The target is a WXG100 family type VII secretion target from Nocardia.

Target sequence: MSDEMLYDQATITTLVSDLKEQFGQLTAAGQDMEDAANKLEAAWANNSALEGFQGVHSNWKNEYADSLHTLNQVAIAVENAMQSALGADKKIGDGFGGI

Starting minibinder sequence: MSREQVEALIELIELFEKAAGKEKEYKERGERAEREYVESIKGAESEREKIRRVLRFPEGVREVIIEADEFHVDALKEILRLVKKLLQ

Predicted structure:
Amino acid sequence: MSDEMLYDQATITTLVSDLKEQFGQLTAAGQDMEDAANKLEAAWANNSALEGFQGVHSNWKNEYADSLHTLNQVAIAVENAMQSALGADKKIGDGFGGI
Amino acid sequence: MSREQVEALIELIELFEKAAGKEKEYKERGERAEREYVESIKGAESEREKIRRVLRFPEGVREVIIEADEFHVDALKEILRLVKKLLQ
């Protein structure tokens, strides 16, 4: 009686698939936000009323790139760890800073 | 600009300021989840316990990604509404 919970392949596969789908949706939503901001800036090019918006849009874009990169690296690490548990390729060290 | 357009622009600026703060939060939560996982693995006293801890790692990361996705979807809806006002 070694495990408090038995992981089966179907449950683990579903968790990996759901995580990948959620990250894809996050990526798509963030790109759509950037596109909407770019549309406004293009339509109002040289309109001085946009100077404040351009600053906050640029700042968000930088922060989003950082958060997206971090979450992507962590999501890849989760996928590799779960696949290793299923007997697939082992890449746990690659996703977790070389443990 | 009309008064309505000025108000919509202010709302849009505030929304992007909030979004930037949320991005920092999600990055920090993701980094914390990874660090806690690494420390948990180091603390395992047996290979069996190490494997058990590996299989539990996804929950914290999944939670952050779901919350981030929900925020971005909601924010996008507001951005599109405000941009429409500004472009009319």

All structures and effects on binding described here are computed, and none has been measured.

## Variant 1

The binder swaps E23P and V61I are predicted to be very harmful compared with the starting sequence, which remains the working design. Binder E23, in helix 1, hydrogen-bonds to target W60 and S67. Proline keeps only a backbone hydrogen bond to S67, and the neighboring binder residues A19, A20 and K24 lose packing against target W60 or E63. This suggests that proline distorts the helix. In helix 2, I61 meets target V74 and V78 just as valine does.

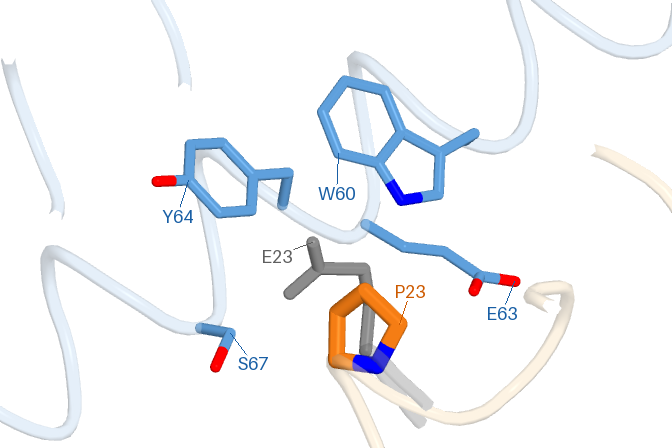
E23P beside target W60, E63, Y64 and S67, with the old side chain gray, the new one orange and target residues blue. In every panel, a dashed line is a polar contact in that particular model; the text follows the consensus of the predictions, so the two can differ.

## Variant 2

E34G with D69K is expected to enhance affinity, and both swaps enter the working design. Binder K69, in helix 2, still lies against target Q25 and L26, but trades aspartate's hydrogen bond to the L26 backbone for one to target Q22. In helix 1, G34 gives up most of the contact with target V74. Lysine's reach to the glutamine is a plausible source of the gain, although neither swap is tested alone.

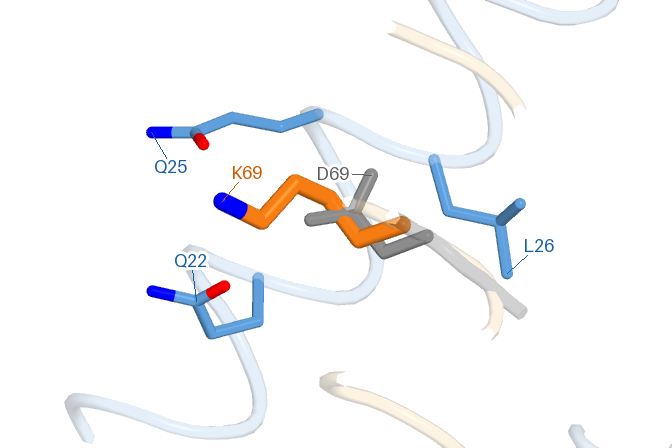
D69K with target Q22, Q25 and L26.

## Variant 3

With K69D and L76Y, predicted affinity is lower. Returning to aspartate removes the hydrogen bond to target Q22, which supports a role for that bond. Further along helix 2, binder Y76 stays against target D32 and M33 and exchanges A29 for A36, so the bulky ring may share the blame.

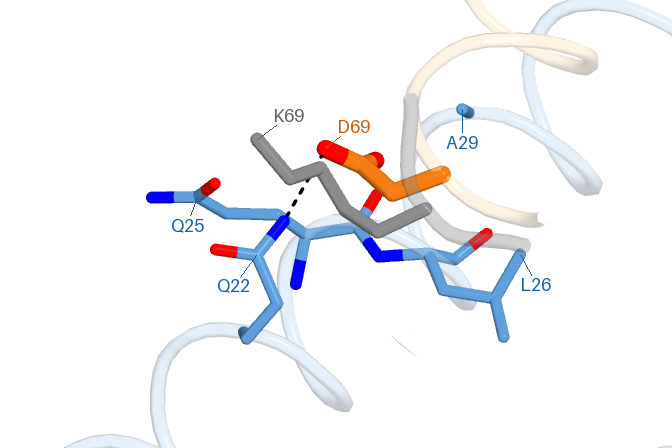
K69D with target Q22, Q25, L26 and A29.

## Variant 4

Y37W and V73L are predicted to be harmless, but bring no clear gain and are not kept. Binder W37, in helix 1, holds on to target V78 and meets A77 and A81 in place of M82. Binder L73 turns a glancing contact with target A29 into a fuller one. Extra bulk against these small alanines appears to add little.

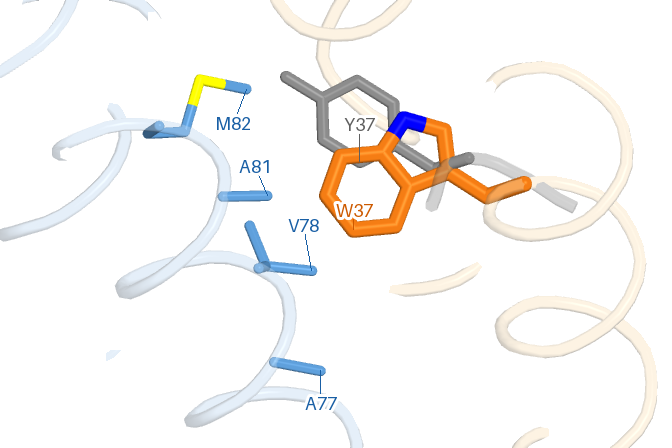
Y37W near target A77, V78, A81 and M82.

## Variant 5

The pair L12I and K69T is computed to be unfavorable. Binder T69 hydrogen-bonds to the backbone of target L26, as the original aspartate does, and loses the bond to Q22. Threonine is probably too short to stand in for lysine. Binder I12 adds target L40 to its contact with F53, without rescuing the pair.

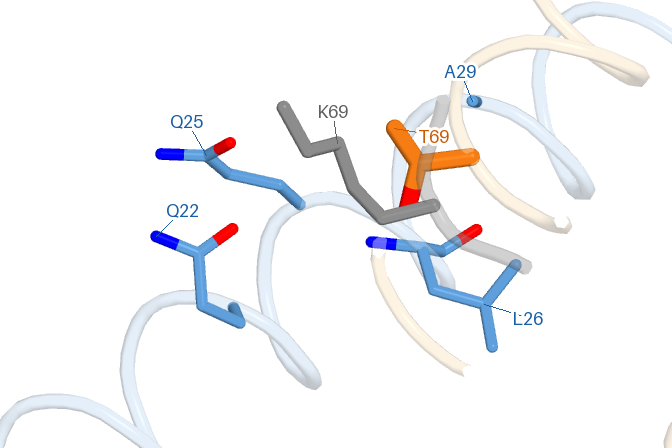
K69T with target Q22, Q25, L26 and A29.

## Variant 6

E31S with A75V is expected to reduce affinity. Binder E31, in helix 1, rests against target T70, which the shorter serine only grazes. Binder V75 meets target M33 as alanine does. Either the lost packing or the weaker helix-forming tendency of serine and valine could account for the decline.

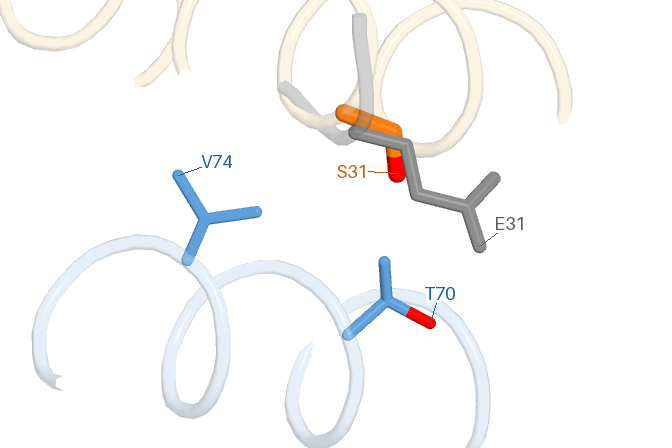
E31S near target T70 and V74.

## Variant 7

For E23K with R62E, predicted affinity is much lower. Binder K23 loses contact with target W60 and E63, and the adjacent binder K24 loses its salt bridge to E63. In helix 2, E62 lies against target L19 as arginine does. The visible damage centers on position 23, but both swaps reverse a charge and either could be costly.

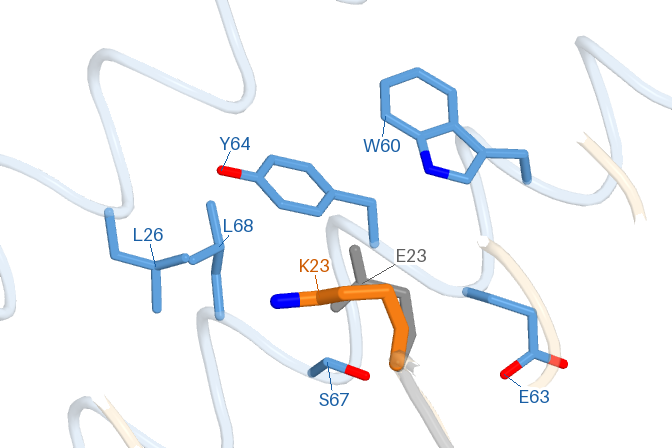
E23K among target L26, W60, E63, Y64, S67 and L68.

## Variant 8

I13V and E23S leave predicted affinity about the same, and the working design stays as it is. Binder V13 preserves the hydrophobic contacts with target F53 and V56. Binder S23 touches only target E63, and the salt bridge from binder K24 disappears again. Apparently neither that bridge nor the hydrogen bond to target W60 is essential, so their loss alone is unlikely to explain variant 7.

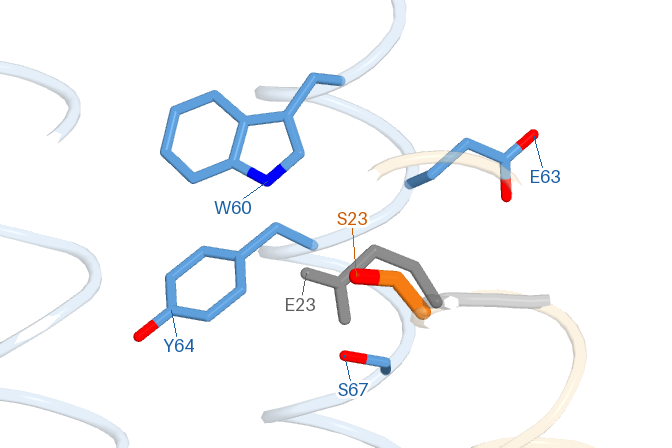
E23S with target W60, E63, Y64 and S67.

## Variant 9

E23Q together with L87F is computed to be strongly unfavorable. Binder Q23 hydrogen-bonds to target S67 but leaves W60. At the end of helix 2, F87 keeps target L40 and trades K39 for A43 and W44. Elsewhere, binder K69 loses its bond to target Q22, and binder H72 parts from target L26. Since serine is tolerated at position 23, this wider disturbance may matter more than the missing W60 contact.

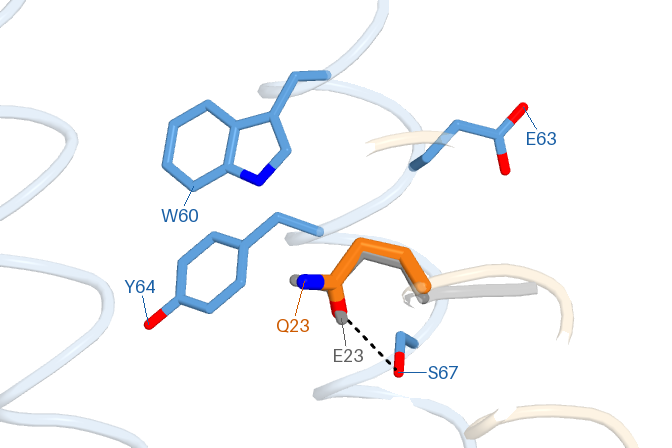
E23Q with target W60, E63, Y64 and S67.

## Variant 10

A19K and E23I are expected to reduce affinity sharply. Binder I23 still lies against target W60 and Y64, though its side chain cannot form hydrogen bonds. One helical turn away, binder K19 puts a long, charged side chain against target M33 and W60. That largely nonpolar patch probably suits alanine better, but this variant cannot separate the swaps.

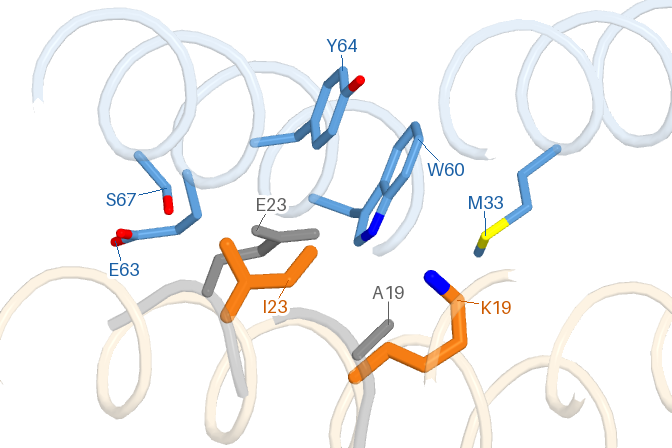
E23I and A19K with target M33, W60, E63, Y64 and S67.

## Variant 11

The combination of Y37G and K69R is computed to be neutral and is not adopted. Binder R69 keeps the hydrogen bond to target Q22 and the packing against Q25 and L26, consistent with a preference for a long, positive hydrogen-bond donor. Binder G37 lets go of target V78 and M82, while binder F57 picks up target A77 and V78, perhaps compensating.

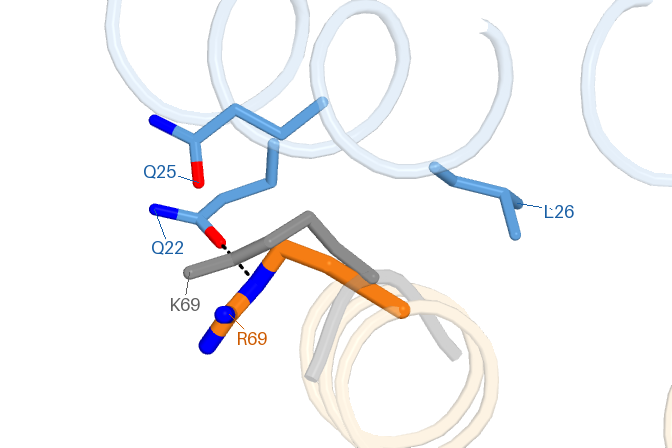
K69R with target Q22, Q25 and L26.

## Variant 12

With R52V and V54Y, predicted affinity is essentially unchanged, and neither swap is carried forward. Both sit early in helix 2. Binder V52 loses arginine's contact with target L6, and binder Y54 meets target A81 and A85 instead of M82 and L86. This region may tolerate several arrangements, or the two effects may cancel.

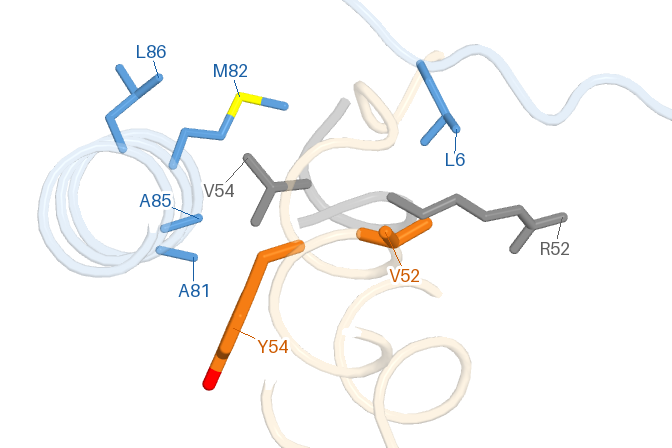
V54Y and R52V with target L6, A81, M82, A85 and L86.

## Variant 13

G34L with K69L is predicted to be harmful. Binder L69 sits against target Q22 and F23 but has no side-chain donor for the glutamine, while binder L34 adds bulk against target Q73 and V74. The binder also shifts on the target, separating binder I13 from target F53 and binder A19 from target W60. The missing hydrogen bond fits the earlier results at position 69, although crowding at position 34 could contribute too.

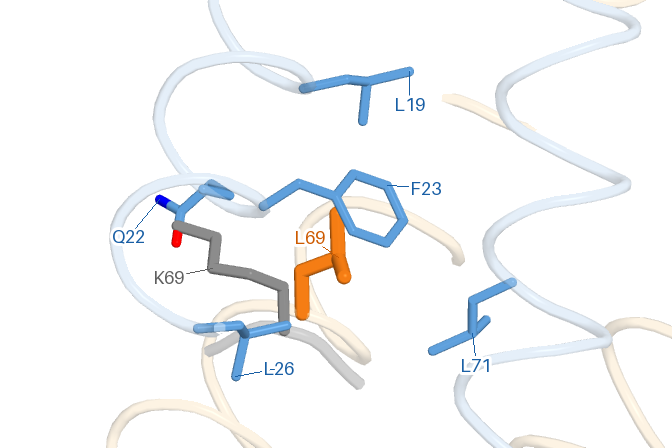
K69L with target L19, Q22, F23, L26 and L71, the old binder superimposed on the new pose.

## Variant 14

E23I, now paired with L80F, is predicted to be harmless, with no gain to carry forward. Binder I23 contacts target L26, E63, Y64 and S67 without bonding to W60. Binder F80 settles against target A36, which leucine hardly reaches. Isoleucine can evidently be tolerated at position 23. That makes A19K the likelier cause of the drop in variant 10, unless F80 masks a cost here.

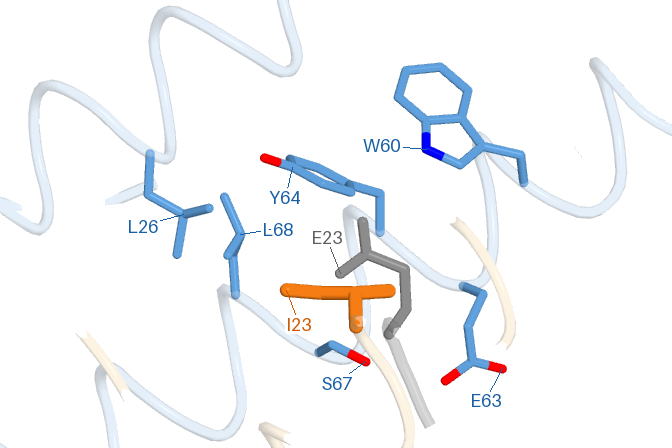
E23I among target L26, W60, E63, Y64, S67 and L68.

## Variant 15

Y26L and E59I are computed to be unfavorable. Binder E59, in helix 2, hydrogen-bonds to target Y7, whereas isoleucine finds no lasting partner on the target. Binder position 26 only skims the target with either side chain. The lost polar contact is one possible cause, and another is that the tyrosine ring supports the binder's own fold.

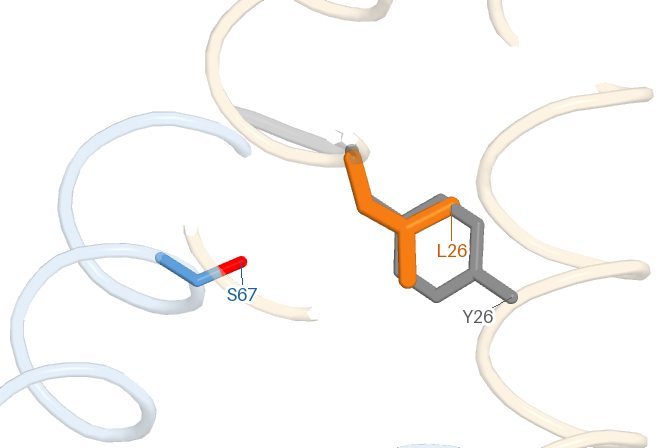
Y26L near target S67.

## Variant 16

P58V and V61F are predicted to be helpful, and both join the working design. Binder V61 touches only target V74, while the phenylalanine ring spans target L19, L71, V74, A75 and V78. It appears to fill a hydrophobic groove between the target's helices. Binder position 58 moves from target V78 to L15 and V16, and removing proline may also make helix 2 more regular. In helix 1, binder E31 and R35 gain contact with target F96. The benefit belongs to the pair, as neither swap is isolated.

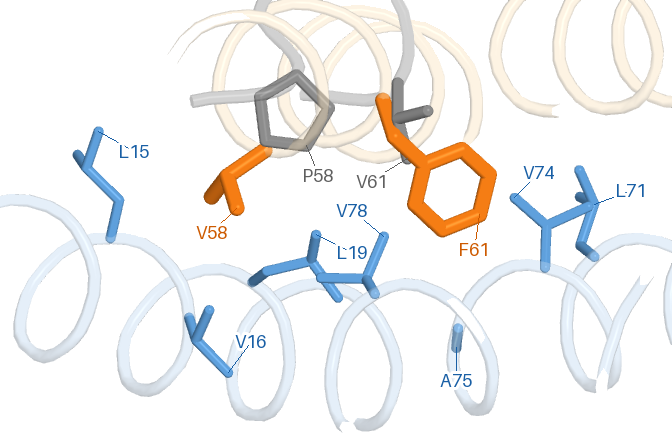
V61F and P58V with target L15, V16, L19, L71, V74, A75 and V78.

## Variant 17

M1L with R52Q is expected to leave affinity about level with the new working design, and is not kept. At the binder's N terminus, L1 retains target W44 and adds A49. Binder Q52 gives up the salt bridge that arginine now makes with target D8, while binder L55 gains contact with that aspartate. The bridge seems dispensable, or the added packing offsets its loss.

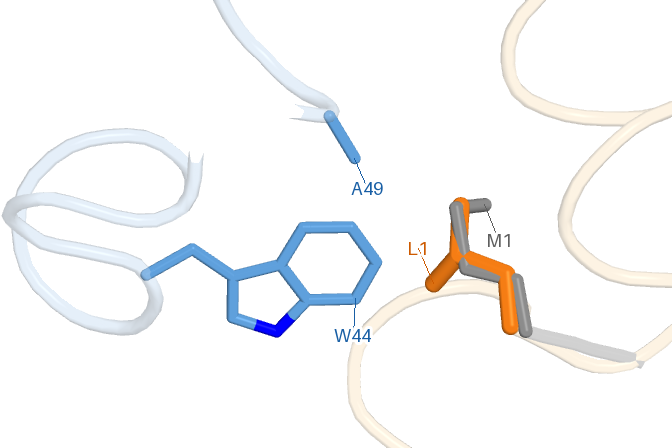
M1L with target W44 and A49.

## The resulting design

The best design is variant 16, which carries E34G, P58V, V61F and D69K. Its predicted affinity is much higher than that of the starting sequence, and its interface is modelled with confidence.

Final sequence: MSREQVEALIELIELFEKAAGKEKEYKERGERAGREYVESIKGAESEREKIRRVLRFVEGFREVIIEAKEFHVDALKEILRLVKKLLQ

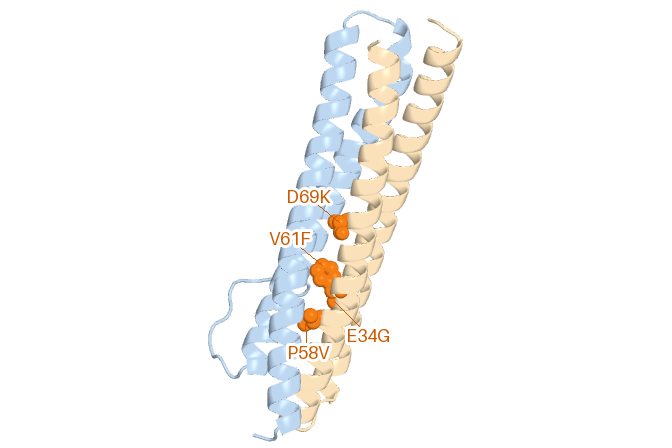
The whole final complex, with the target pale blue, the binder pale orange and side chains that differ from the start as orange spheres.

## What this target wants from a binder

The predictions favor two helices that present a long, mostly hydrophobic face. In helix 1, binder L12, I13, F16, A19 and A20 cover the target patch around F53, V56 and W60. In helix 2, binder H72, A75, L76 and I79 gather around target M33, and binder V83, L86 and L87 meet target L40. Many of these positions are never varied, so their importance is inferred from the structure.

At the groove lined by target L15, V16, L19, L71, V74 and V78, the favored combination is an aromatic ring at binder position 61 with valine in place of proline at 58. At binder position 69, the predictions favor a long, positive donor, lysine or arginine, that can bond to target Q22. Both are modelled with glycine at binder position 34. Variants with aspartate, threonine or leucine at 69 all fare worse, each alongside a second swap.

Glutamate is a safe choice at binder position 23, and serine or isoleucine can be tolerated, whereas the pairs containing proline, lysine or glutamine there are strongly disfavored. More tentatively, the predictions argue against lysine at binder position 19, beside target M33 and W60, and against giving up binder E31 or E59. Added bulk at binder positions 37, 54, 73 and 80, mostly against target alanines, brings no computed gain in the pairs tried.